The target is a DUF4878 domain-containing protein from Bacteroidota.

Target sequence: MKRIGFYFLFLLFLLPACLPDKADKDEPGDSDIDAARDFIQAALRGNFKSAANYMLHDSANDERLDAVARMPRSADEKQGLWDATINIHERKLLNDSVSIIVYSNSYYKNNRDTLRVVKKDGAWLVDFKYLFDAHK

Starting minibinder: SERRARRRARVLERLLEYAREAARRGLDDALVEILREFLRKRVRNDPDFQKIREEEGGEEVMDELDEEAVEVAKRLFAELAR

Folding the sequences together gives this model.
Amino acid sequence: MKRIGFYFLFLLFLLPACLPDKADKDEPGDSDIDAARDFIQAALRGNFKSAANYMLHDSANDERLDAVARMPRSADEKQGLWDATINIHERKLLNDSVSIIVYSNSYYKNNRDTLRVVKKDGAWLVDFKYLFDAHK
Amino acid sequence: SERRARRRARVLERLLEYAREAARRGLDDALVEILREFLRKRVRNDPDFQKIREEEGGEEVMDELDEEAVEVAKRLFAELAR
């Protein structure tokens, strides 16, 4: 009796709102968040060649990514960053081609970083130099 | 306190060791810019820094350590650019 009633209540939650939710995947600007997450994840894992695929290529960005790739990382830090989760605290779409994303990772949870993501030729790309701008 | 001073000294020693290692891997304008952010990140996540932050007056020490991280980067860059 109680198990049947429990299933009946569970099914009521399923019917009107349980269809595959494609709207979340198709929201305007989801591509900017995806590019940011892909860049951050690759960088956390030390895959800087992969991270470069999600970055706007200019000399300032390339130089900074190369410098980040040279930074020392202990074994504990490498593992912690590899296992880290990404938390998006804020996403602000400034216009059709510029997005600002504030994030942190679970290994360095006391730090928030701010990414600028720009749309160029139909693709969202991380403008990496913005992260190091002291006057953002 | 004497304990707080020893914690602060350990944080600074670890910062200097990190900065020297980073500079050995290649010193250029990009390294200087990003080193500042990496030193700040390491300070804010250092176990001895966390203990200082929990103590009364810890905010004052946090500001000092952030400023020292910047000065470590500047001094190291000037010395290694010779």
């Amino acid at each position: 009796m109680k198990r049947i009633g429990f299933y009946f209540l569970f099914l009521l939650f399923l019917l009107p709102a349980c269809l595959p939710d494609k709207a979340d995947k198709d929201e305007p600007g989801d591509s900017d968040i995806d590019a940011a997450r892909d860049f951050i994840q690759a960088a956390l894992r030390g895959n800087f060649k992969s991270a470069a695929n999600y970055m706007l290529h200019d000399s300032a960005n390339d130089e900074r990514l190369d410098a980040v790739a040279r930074m020392p990382r202990s074994a504990d830090e490498k593992q912690g960053l590899w296992d880290a989760t990404i938390n998006i605290h804020e996403r602000k779409l400034l216009n059709d081609s510029v997005s600002i994303i504030v994030y942190s990772n679970s290994y360095y949870k006391n730090n928030r970083d701010t990414l600028r993501v720009v749309k160029k030729d139909g693709a969202w790309l991380v403008d990496f130099k913005y992260l190091f701008d002291a006057h953002k | 306190s004497e304990r707080r001073a020893r914690r602060r000294a350990r944080v600074l020693e670890r910062l200097l060791e990190y900065a020297r290692e980073a500079a050995r891997r290649g010193l250029d304008d990009a390294l200087v810019e990003i080193l500042r952010e990496f030193l700040r990140k390491r300070v804010r996540n250092d176990p001895d820094f966390q203990k200082i932050r929990e103590e009364e007056g810890g905010e004052e020490v946090m500001d000092e350590l952030d400023e020292e991280a910047v000065e470590v980067a500047k001094r190291l860059f000037a010395e290694l650019a010779r």

All structures and binding effects here are computed, and only experiments could confirm them.

## Mutant 1: D28I

Q: The binder's loop residue Asp28 forms a salt bridge with target Arg70. What does D28I do?

A: Predicted affinity is far lower, and the starting sequence remains the working design. The mutant cannot be placed reliably on the target. Isoleucine may suit neither the loop nor the neighboring charge.

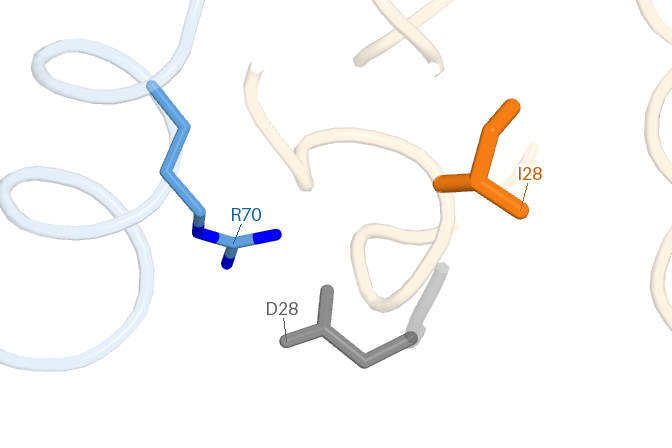
D28I is overlaid on the earlier pose near target Arg70, with the old side chain gray, the new one orange and the target blue. Only one of the repeated predictions is pictured each time, with dashes for its possible hydrogen bonds; the text follows the consensus of the predictions, so the two can differ.

## Mutant 2: E37F

Q: Glu37, in binder helix 2, rests against target Phe132. How does E37F fare?

A: It brings a predicted gain and joins the working design. Phe37 meets target Asp113, Leu131 and Phe132, and binder Asn45 gains a hydrogen bond to the backbone of target Lys109. Covering this largely hydrophobic patch probably outweighs the polar links lost at target Arg70 and Pro72.

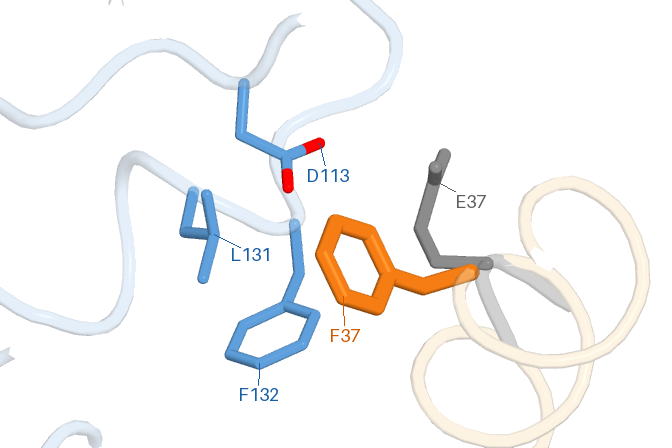
E37F is shown with target Asp113, Leu131 and Phe132.

## Mutant 3: I34V

Q: Ile34, in binder helix 2, sits among target Arg64, Ala67, Met71 and Phe132. Does I34V matter?

A: It is predicted to be harmless, but is not kept. Valine loses Met71 and retains the other partners, so its similar branched shape apparently suffices.

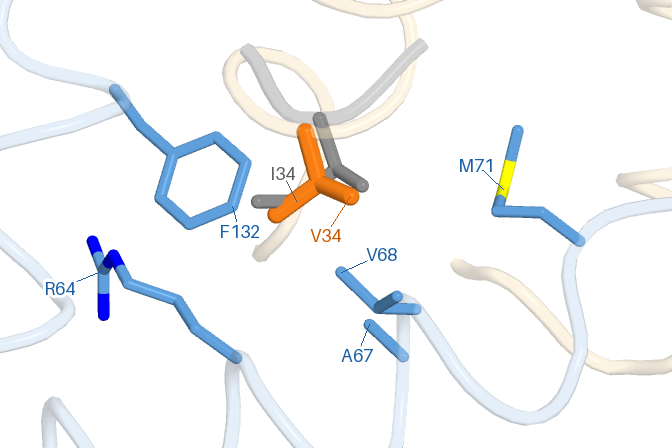
I34V is shown with target Arg64, Ala67, Met71 and Phe132.

## Mutant 4: I34L

Q: What if binder Ile34, with those same partners, is rearranged at constant size by I34L?

A: The result is a predicted loss, so isoleucine stays. Leucine reaches only target Ala67 and Phe132. Unlike isoleucine and valine, it branches farther from the backbone, which may fit this site less well.

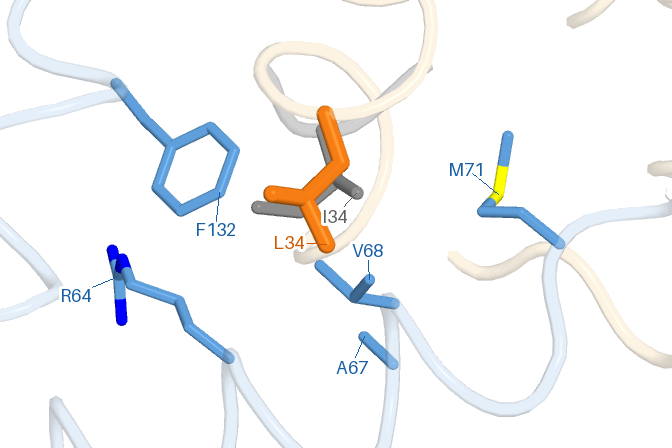
I34L appears among target Arg64, Ala67, Met71 and Phe132.

## Mutant 5: F77A

Q: Phe77, in binder helix 4, makes no lasting contact with the target. What follows from F77A?

A: Predicted affinity is higher, and the substitution is carried forward. Alanine also lies away from the target, so contacts do not explain the result.

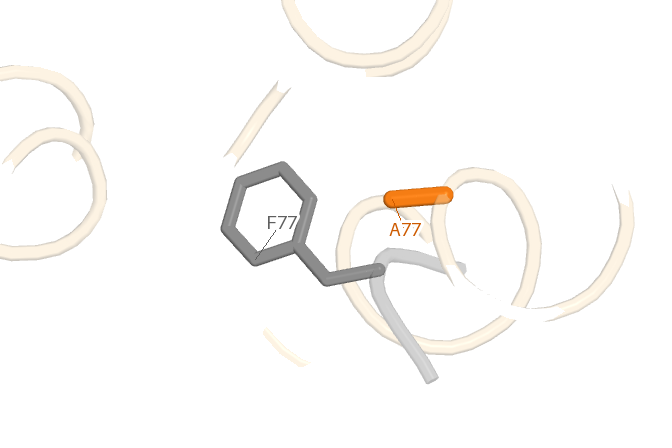
F77A has no target residue near enough to draw.

## Mutant 6: L31A

Q: Leu31, in binder helix 2, leans on target Ala67. What is the effect of L31A?

A: It is predicted to be helpful and enters the working design. Alanine only grazes target Ala67, Arg70 and Met71, but binder Asp28 regains its salt bridge to target Arg70, and binder Asn45 hydrogen-bonds to target Asn111. Less bulk may let the surfaces settle together.

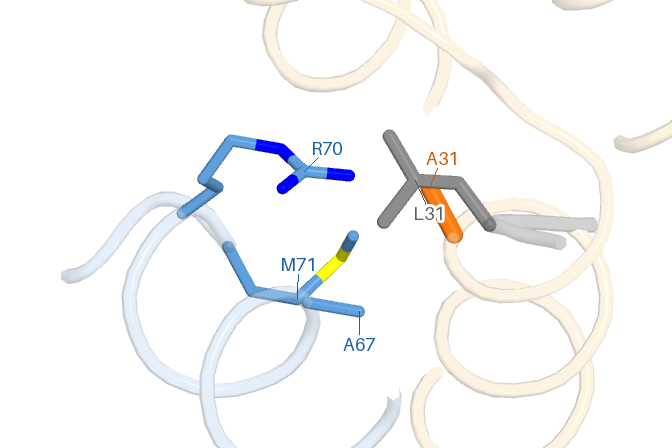
L31A is drawn with target Ala67, Arg70 and Met71.

## Mutant 7: R25E

Q: Arg25, in binder helix 1, touches target Pro72 and hydrogen-bonds to the backbone of target Arg70. What happens when R25E reverses its charge?

A: Predicted affinity hardly moves, and arginine stays. Glutamate just brushes Arg70, while binder Lys41 replaces Asn45 in bonding to target Asn111. Arginine's backbone bond seems dispensable.

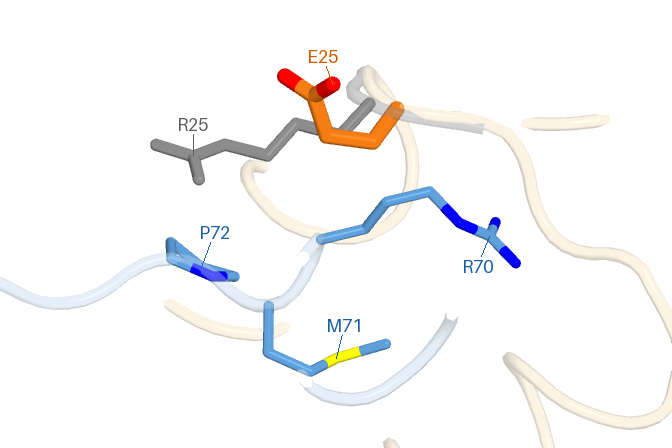
R25E appears beside target Arg70, Met71 and Pro72.

## Mutant 8: Y18R

Q: Tyr18, in binder helix 1, lies against target Pro72. How does Y18R compare?

A: A large predicted loss rules it out. Arginine makes only glancing contact with target Pro72, Arg73, Ser74 and Glu77. A flexible, charged chain probably cannot replace a flat ring against proline.

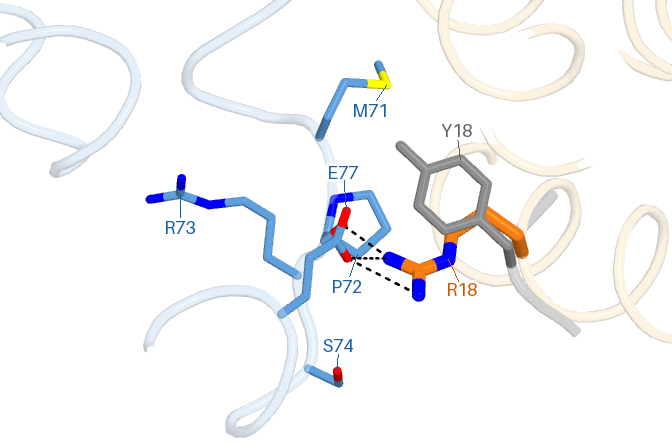
Y18R is shown with target Pro72, Arg73, Ser74 and Glu77.

## Mutant 9: F37I

Q: Binder Phe37 covers target Asp113, Leu131 and Phe132. What does F37I do?

A: It is predicted to be very harmful, so phenylalanine remains. Isoleucine keeps only Phe132, and contacts shift elsewhere. Hydrophobicity alone seems insufficient without the reach of a ring.

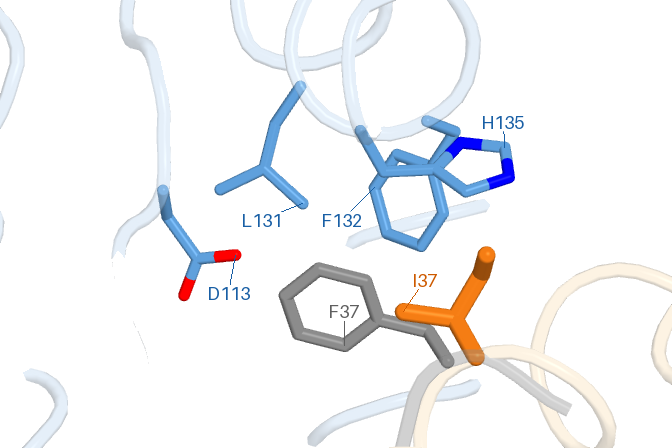
F37I is drawn with target Asp113, Leu131 and Phe132.

## Mutant 10: R25K

Q: Binder Arg25 engages target Pro72 and the Arg70 backbone. What comes of R25K, which preserves the charge?

A: The prediction is neutral, and the working design stands. Lysine skims target Arg70, Met71 and Pro72 without the hydrogen bond, again suggesting a tolerant position.

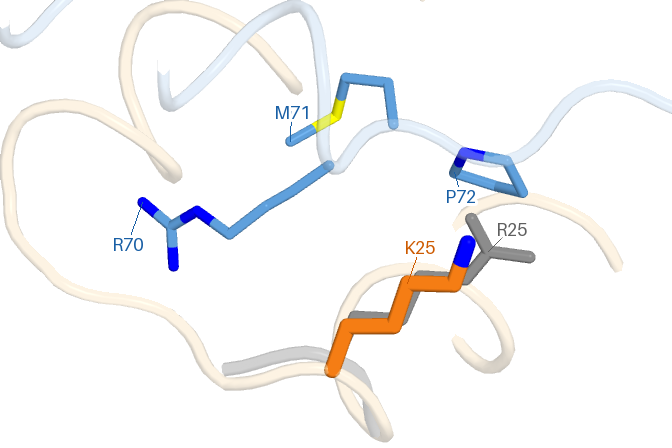
R25K appears beside target Arg70, Met71 and Pro72.

## Mutant 11: A30I

Q: Ala30, in binder helix 2, touches target Glu63. How does the bulkier A30I fare?

A: Predicted affinity is about the same, so alanine stays. Isoleucine also reaches target Arg64, but these charged neighbors may offer little reward for hydrophobic bulk.

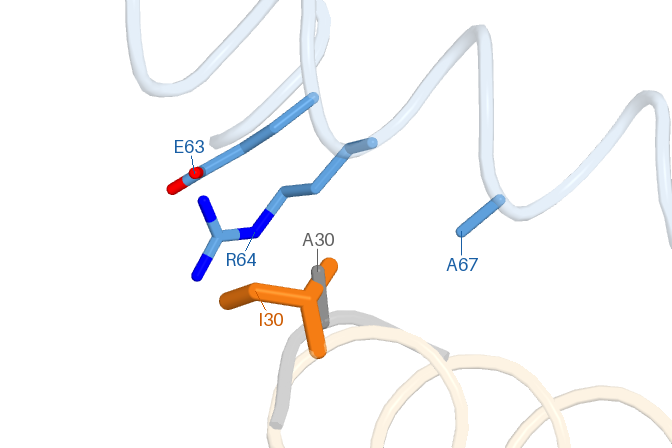
A30I is shown with target Glu63, Arg64 and Ala67.

## Mutant 12: Y18F

Q: Binder Tyr18 rests on target Pro72. What happens when Y18F removes its hydroxyl?

A: The substitution is predicted to be harmless, though it is not adopted. Phenylalanine still meets Pro72, and binder Ala22 picks up target Met71. The ring appears to be what counts.

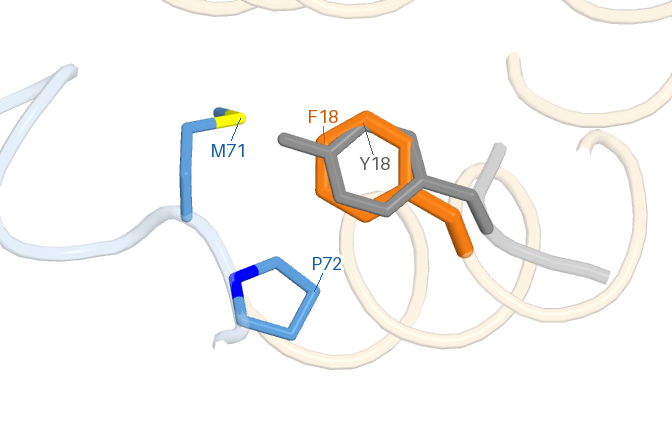
Y18F is drawn with target Met71 and Pro72.

## Mutant 13: R40N

Q: Arg40, in binder helix 2, lightly contacts target Asn111. Does R40N make a difference?

A: No real change is predicted, and arginine remains. Asparagine's contact with Asn111 is just as faint, suggesting a peripheral position.

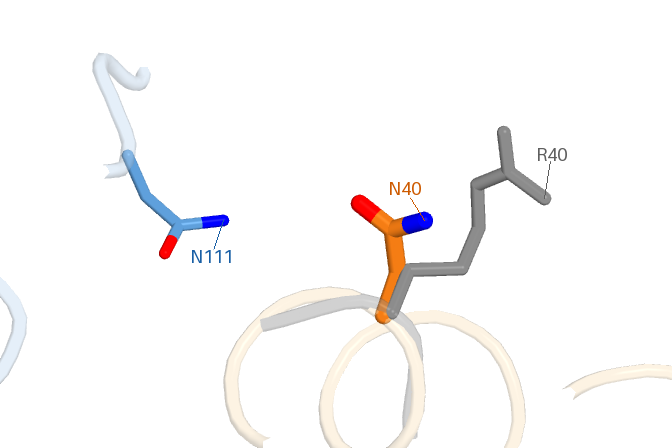
R40N appears near target Asn111.

## Mutant 14: R44N

Q: Arg44, in binder helix 2, sits against target Asn111. What follows from R44N?

A: Predicted affinity holds level, leaving the working design unchanged. Asparagine keeps that contact and adds a backbone hydrogen bond to target Asn110, which may merely replace a bond to water.

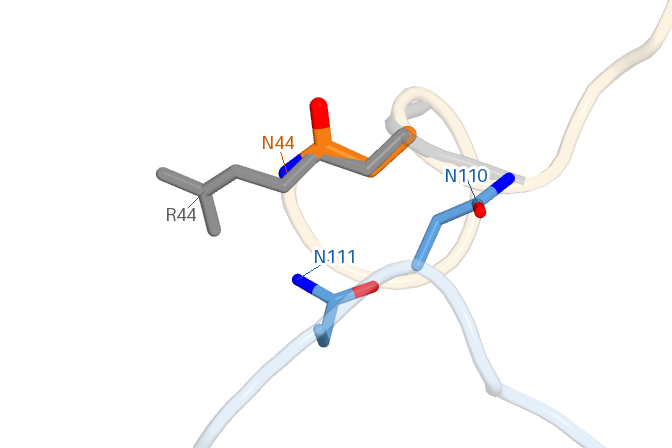
R44N is shown with target Asn110 and Asn111.

## Mutant 15: F37W

Q: Binder Phe37 spans target Asp113, Leu131 and Phe132. What does the larger ring of F37W do?

A: It is predicted to be neutral and is not kept. Tryptophan retains these partners, hydrogen-bonds to Asp113 and reaches target Phe128, while hydrogen bonds elsewhere are both gained and lost. Phenylalanine may already supply most of the useful coverage.

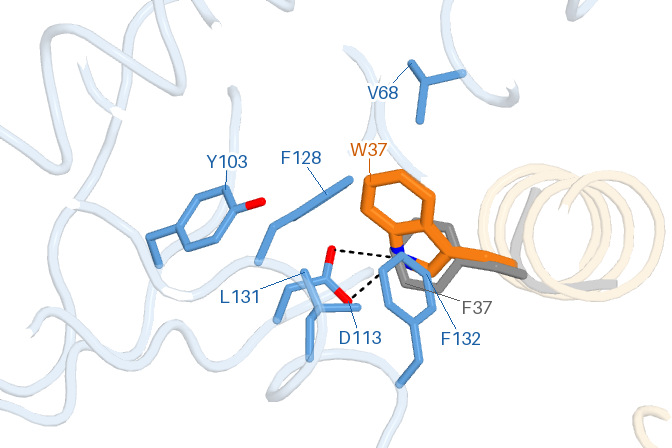
F37W appears among target Asp113, Phe128, Leu131 and Phe132.

## Mutant 16: I34W

Q: Binder Ile34 now contacts target Arg64, Ala67, Val68, Met71 and Phe132. How does I34W compare?

A: Predicted affinity is lower, and isoleucine stays. Tryptophan keeps Val68, Met71 and Phe132 but loses Arg64 and Ala67. The site seems to prefer a compact side chain branched near the backbone.

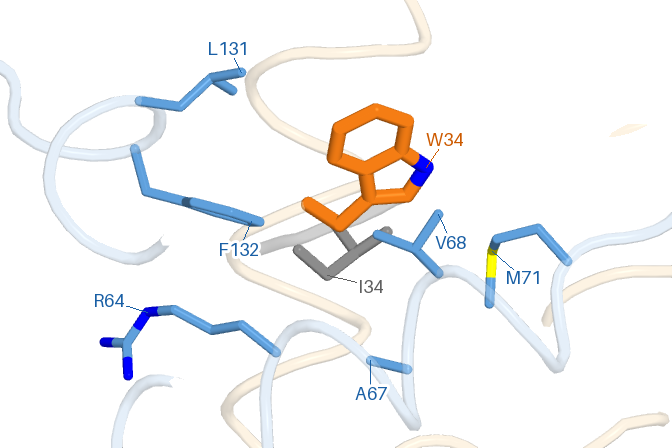
I34W is drawn with target Arg64, Ala67, Val68, Met71 and Phe132.

## What the predictions favor

The best design is mutant 6, combining E37F, F77A and L31A. Its predicted affinity is far higher than that of the start, and its interface is modelled with confidence.

Final sequence: SERRARRRARVLERLLEYAREAARRGLDDAAVEILRFFLRKRVRNDPDFQKIREEEGGEEVMDELDEEAVEVAKRLAAELAR

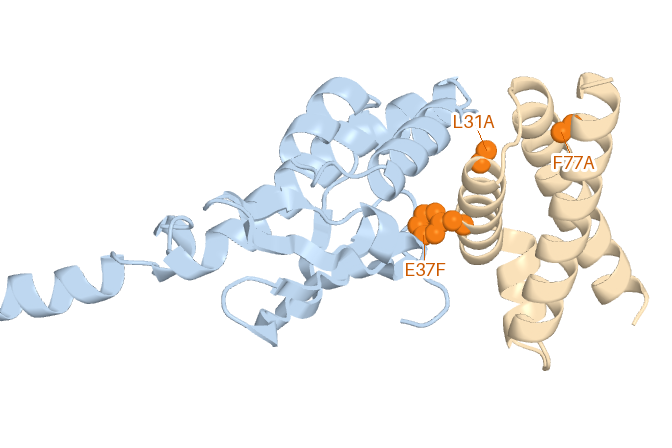
The final complex shows the target in pale blue, the binder in pale orange and the substituted side chains as orange spheres.

The predictions favor a hydrophobic center on binder helix 2: phenylalanine or tryptophan at position 37 against target Leu131 and Phe132, and isoleucine or valine at 34 between target Ala67 and Phe132. They also favor tyrosine or phenylalanine at binder position 18 against target Pro72, aspartate at 28 near target Arg70, and alanine at 31. Alanine at binder position 77 helps for unclear reasons.

Binder Phe38, Asn45 and the salt-bridging Glu33, Lys41 and Arg42 also line the modelled interface, but are untested. Binder positions 25, 30, 40 and 44 tolerate the substitutions tried, without predicted benefit. The choices to avoid in the binder, by these predictions, are arginine at 18, isoleucine at 28 or 37, glutamate at 37, and leucine or tryptophan at 34.